# Side-chain replacements in a minibinder for an aldehyde dehydrogenase

The target is an aldehyde dehydrogenase from Alcaligenaceae, or possibly one domain of it, and the binder is a helical protein of 82 residues.

Target sequence: MAIFKVSARDGSVSLVIRARCISCARQIAVQRSPSTEVRLWRDPARSAVTLIENPEQYGYLREGRQGFIERIQHG

Starting binder: QSERERRIEAVIAEFRIFRSALIARAARRIPKLVPKLLGEFDDFESDARLQSSAARARRLMRAEIEHHREVVERAERESEGQ

Predicted complex (target, then binder):
Amino acid sequence: MAIFKVSARDGSVSLVIRARCISCARQIAVQRSPSTEVRLWRDPARSAVTLIENPEQYGYLREGRQGFIERIQHG
Amino acid sequence: QSERERRIEAVIAEFRIFRSALIARAARRIPKLVPKLLGEFDDFESDARLQSSAARARRLMRAEIEHHREVVERAERESEGQ
């Protein structure tokens, strides 16, 4: 498993997701977010998926089931 | 243009060999899946170009390949009643 940050490109919100791959991370982002955000999380022009290289420094564990970890709203 | 960008394009070229083969397989066995696969492949290539290194892009490509292979295999089993 890896830890992904799925970020809105406008800087408004980021998600932290444990997943096997990029497509899995985007699917979880869609499944765990309000339906009004489906087009945001499916579209690489509006959101980006990046690997968190050292997730343990932030308290995120790579081992475990795929799933949603955290939503970070930026104010 | 950069060395990182050039190496990432090589990863994407390798991924396209895989996607071509998997699309041909899905089109023969489970054609309804093809539009979804093509969309997800295009999205992966966009995300891969944003990775910080070609080594990471390649690791993510290998995980992507395994995921989509499993999706197609599961769909084939379901269509065969197994």

The site includes a helical stretch of the target bearing I22, S23 and R26, the adjoining loop residues R20 and C21, loop residue P44, and a strand containing V49 and L51. The binder faces it with helices 2 and 3 and the loop between them. Every structure and binding effect described here is predicted by computation, not measured. Each design is compared with the parent sequence, the best-ranked binder up to that point.

## F44P

In binder helix 2, F44 rests against target I22. Proline in its place ranks far worse. The new residue still reaches I22, but it offers less nonpolar surface and probably distorts the helix.

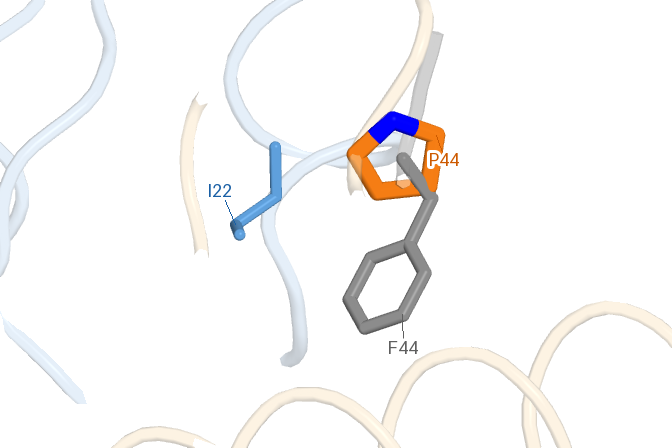
F44P beside target I22, with the old side chain gray, the new one orange and target residues blue. Throughout, dashed lines are the polar contacts of just the one model drawn; the discussion ignores those that don't recur across predictions.

## H68V

Binder H68, in helix 3, only grazes target S23. The valine design is predicted to bind much worse. No reliable binding arrangement emerges, a larger effect than the faint original contact explains.

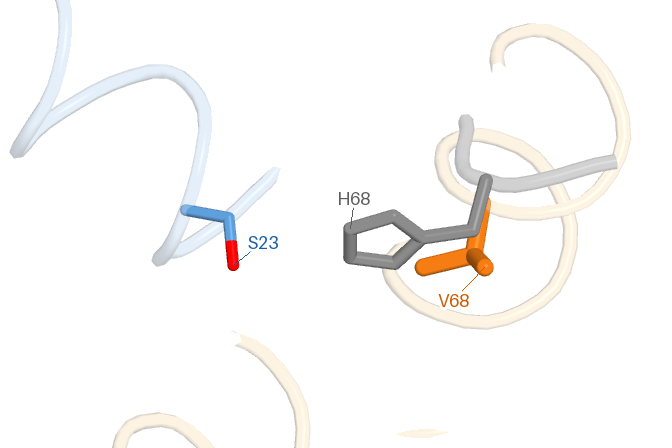
H68V with target S23.

## E64H

Binder E64, in helix 3, lies against target C21 and S23 and hydrogen-bonds to the S23 side chain and the backbone of I22 and S23. Histidine is predicted to destabilize the complex severely. The binder's placement becomes uncertain, possibly because an imidazole ring cannot reproduce the carboxylate's hydrogen bonds.

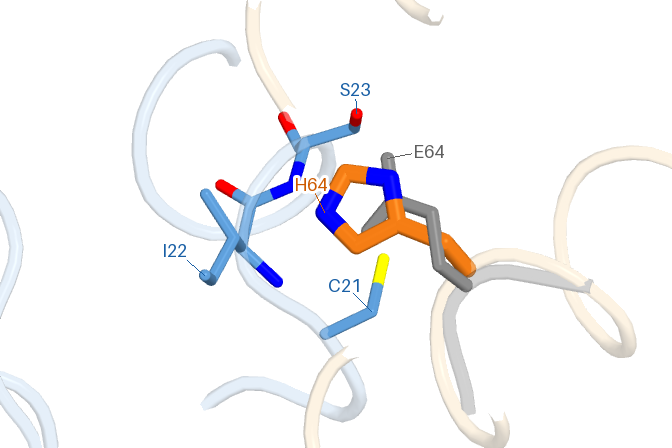
E64H overlaid on the earlier pose, with target C21, I22 and S23.

## E64A

Alanine trims the same glutamate, which meets target C21 through S23, to a methyl group. This design ranks far worse and has no dependable docked structure. Alanine suits helices well, so lost interactions are a likelier cause than a damaged fold.

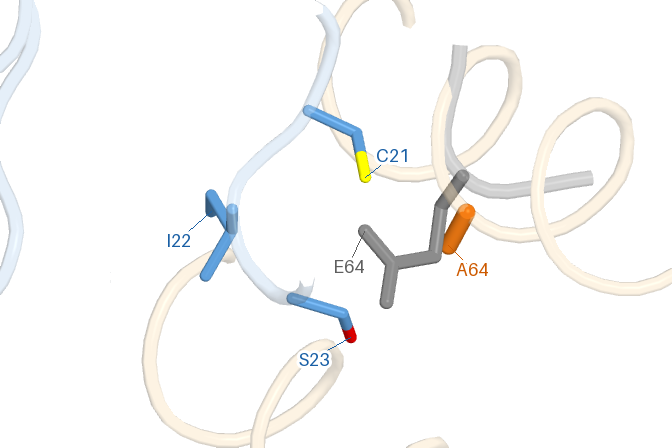
E64A superimposed on the earlier pose, near target C21, I22 and S23.

## E64N

Asparagine puts a polar amide where binder E64 bonds to target I22 and S23. The replacement is predicted to be highly damaging, and the complex cannot be modelled with confidence. Polarity alone seems insufficient, since asparagine lacks both the reach and the charge of glutamate.

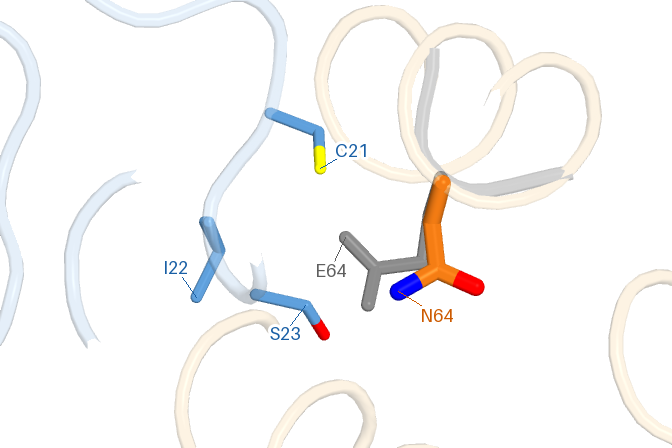
E64N laid onto the earlier pose, beside target C21, I22 and S23.

## E70T

Farther along helix 3, binder E70 forms a salt bridge with target R20. With threonine here, the design is predicted to bind worse. T70 finds no consistent partner, and binder E64 loses its packing against target C21. The short, neutral side chain presumably cannot replace the charge pair.

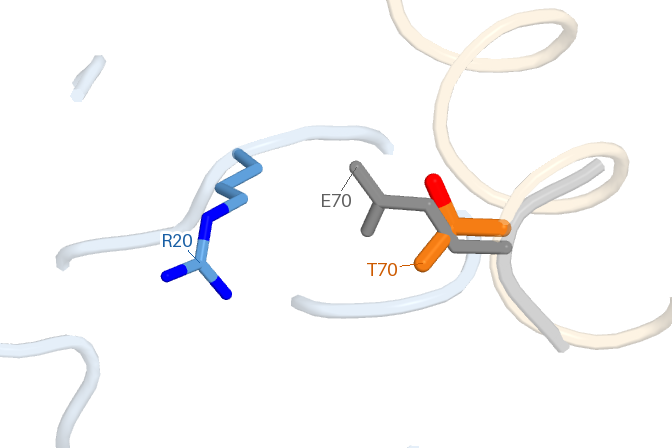
E70T with target R20.

## D47Y

Binder D47, in helix 2, touches target I22 and V49 and pairs with the positive charge of R26. Tyrosine ranks far worse, leaving the binding geometry unresolved. Loss of the salt bridge and crowding by the large ring may both contribute.

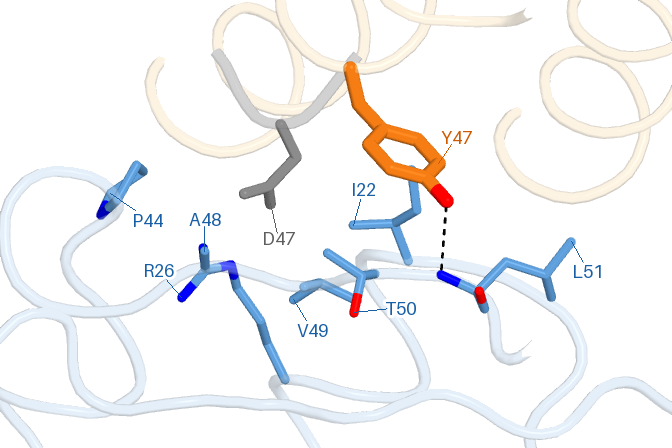
D47Y among target residues including I22, R26, P44 and V49.

## A63F

The methyl group of binder A63, in helix 3, sits against target C21. Phenylalanine is predicted to destabilize the complex. It keeps the C21 contact but gains no other, suggesting that the added bulk has no pocket to fill.

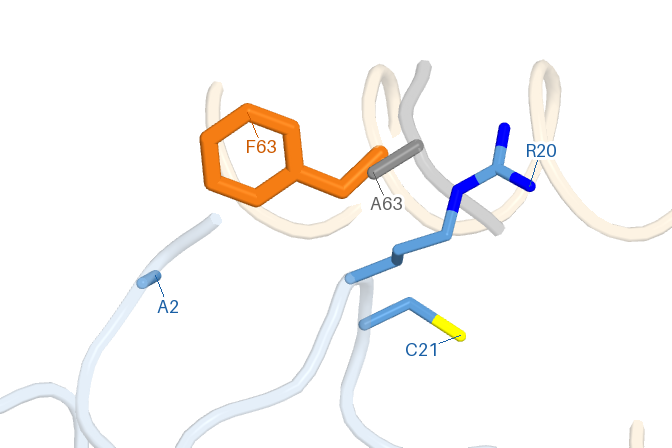
A63F with target A2, R20 and C21.

## F44D

Aspartate replaces the aromatic ring that binder F44 presents to target I22. Predicted binding is much worse, and no trustworthy pose results. A charged group is probably a poor partner for isoleucine. Together with F44P, this points to a need for substantial nonpolar packing.

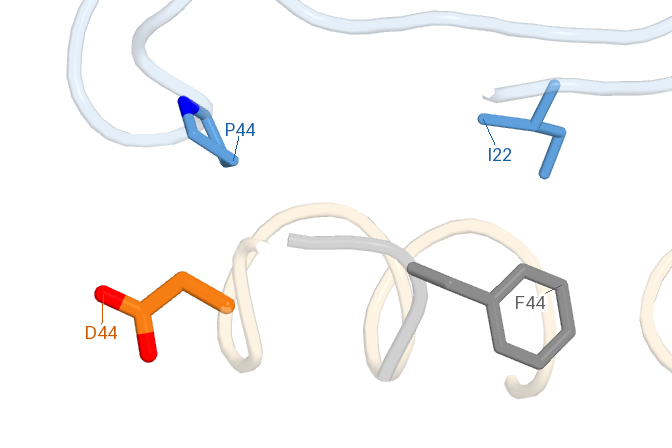
F44D overlaid on the earlier pose, with target I22 and P44.

## L50M

Binder L50, at the end of helix 2, makes only marginal contact with target R9 and A48. Methionine is predicted to be advantageous. M50 packs against R9, perhaps because its flexible, unbranched chain reaches the arginine more easily, although binder E64 no longer packs against target C21. L50M enters the parent sequence.

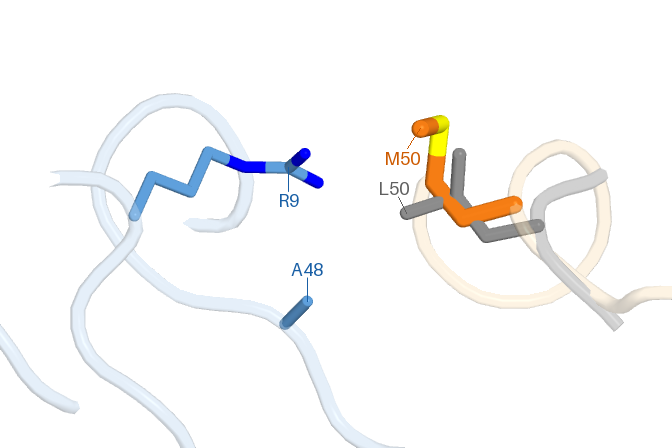
L50M with target R9 and A48.

## E40L

Binder E40, in helix 2, lightly brushes target S23. The leucine design ranks far worse than the parent sequence. L40 is just as loosely engaged with S23, and binder E64 regains its packing against target C21, so the contacts do not explain the drop.

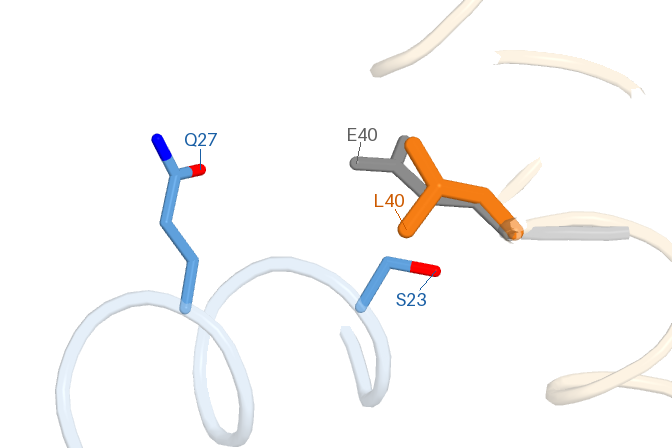
E40L near target S23 and Q27.

## E40A

Alanine shortens binder E40, at the fringe of target S23, and removes its charge. This is predicted to be very damaging, and the binder has no well-defined placement. With both a large and a small nonpolar residue faring poorly, glutamate's charge or hydrogen bonding probably matters.

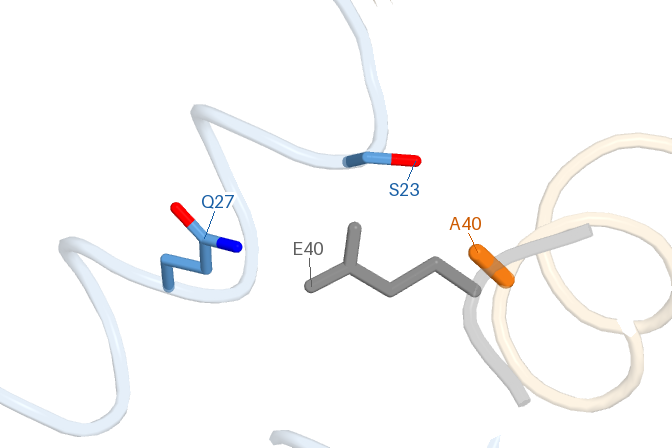
E40A near target S23 and Q27.

## M50E

Glutamate replaces binder M50, which lies against target R9. The design is predicted to bind better. E50 forms a salt bridge with R9, suggesting that the arginine is better served by an opposite charge than by packing alone. Binder D47 also shifts its packing from target V49 to P44. The parent sequence now carries E50.

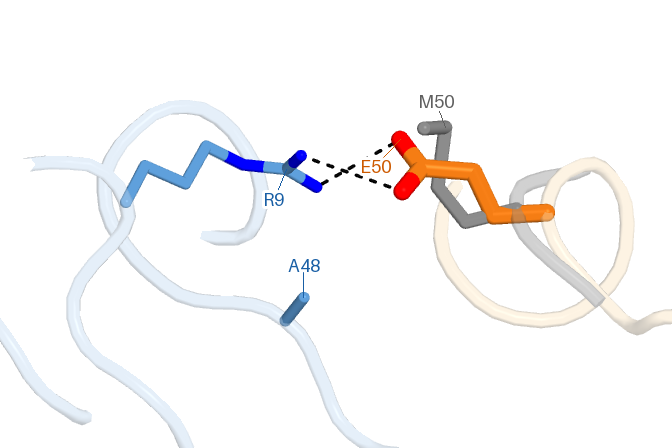
M50E with target R9 and A48.

## E64K

In the current parent sequence, binder E64 hydrogen-bonds to the backbone and side chain of target S23. Lysine is predicted to destabilize the complex greatly, and no convincing arrangement is found. Its positive ammonium group cannot accept hydrogen bonds, which is likely the role of the carboxylate.

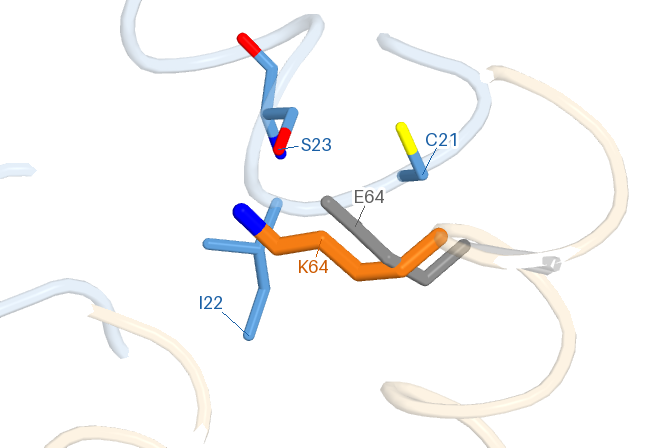
E64K superimposed on the earlier pose, with target C21, I22 and S23.

## H68I

Isoleucine takes the place of binder H68, a slight contact of target S23. The design ranks worse, and I68 makes no persistent contact with the target. Like valine, isoleucine is nonpolar and β-branched, so either lost polarity or a poorer fit to the helix could be responsible.

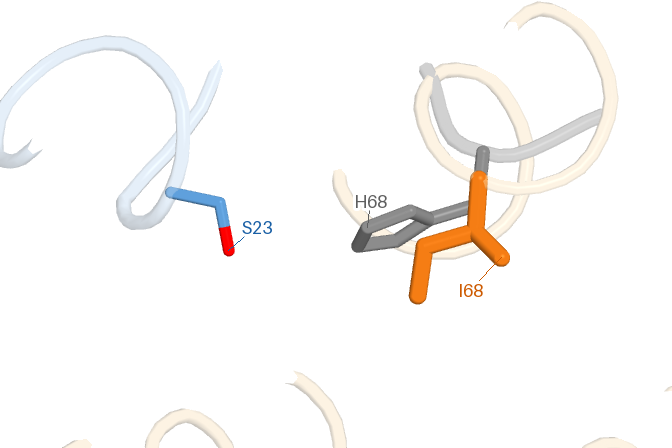
H68I with target S23.

## E64L

Leucine brings a similarly sized hydrocarbon chain to the spot where binder E64 bonds with target S23. The design is predicted to bind far worse, and its docking is uncertain. Filling the space apparently cannot substitute for glutamate's hydrogen bonds.

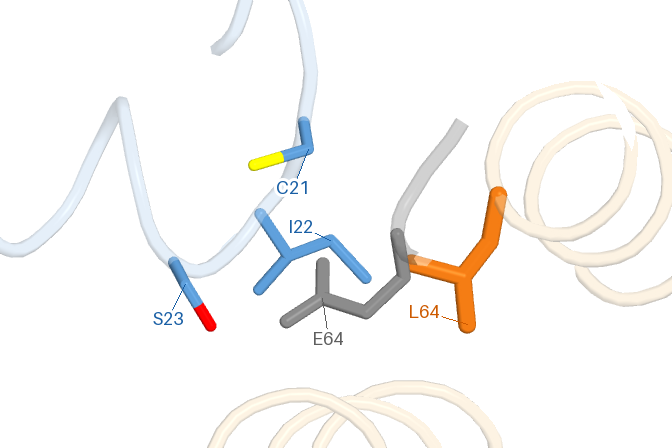
E64L beside target C21, I22 and S23.

## D43A

Binder D43, in helix 2, leans on target P44. Alanine is predicted to stabilize the complex. A43 touches target R26 as well as P44. Binder D47 trades its P44 contact for packing against target V49 and a hydrogen bond to that residue's backbone, while binder E50 adds contact with target A48. A small, helix-favoring side chain may let helix 2 settle more snugly. D43A is kept.

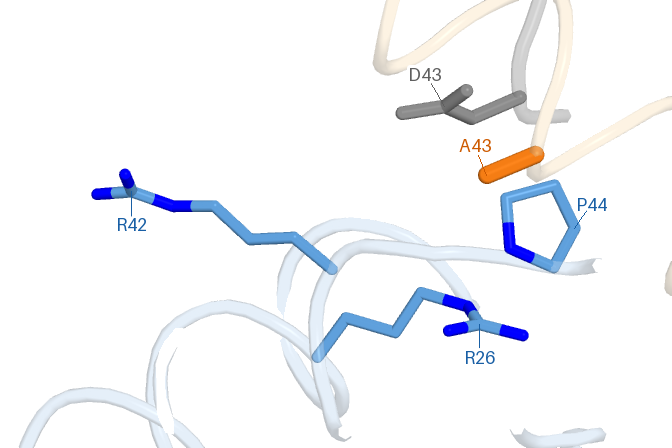
D43A with target R26, R42 and P44.

## D43A + L50E

The best design overall carries D43A + L50E, the latter reached by way of methionine. It ranks far better than the starting binder, and its interface is predicted with confidence. In this model, binder E40 hydrogen-bonds to target Q27 and binder H68 to target S23, which may account for their sensitivity to replacement.

Final binder: QSERERRIEAVIAEFRIFRSALIARAARRIPKLVPKLLGEFDAFESDAREQSSAARARRLMRAEIEHHREVVERAERESEGQ

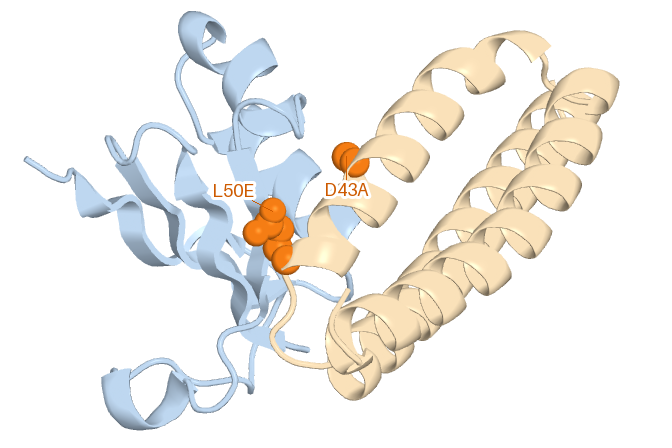
The final complex, with the target pale blue, the binder pale orange and side chains that differ from the start as orange spheres.

## What this target wants from a binder

The predictions favor nonpolar packing around target C21 and I22, flanked by well-placed acidic groups. Binder F44 and L60 cover I22, and the small A63 fits against C21. Glutamate at binder position 64 bonds to target S23 and far outranks every alternative tried. Binder D47, E50 and E70 pair with target R26, R9 and R20, respectively. Acidity is not favored everywhere, however: at binder position 43, beside target P44, alanine outranks aspartate.

Binder S46, Q51, S52, R56 and H67 also line the interface, but like L60 they are not varied, so their importance is untested.

The predictions disfavor proline or aspartate at binder position 44, aromatic bulk at 47 or 63, and loss of the carboxylate at 64 or 70. They also disfavor nonpolar replacements for E40 and H68, even though these residues look only weakly engaged in the earlier models.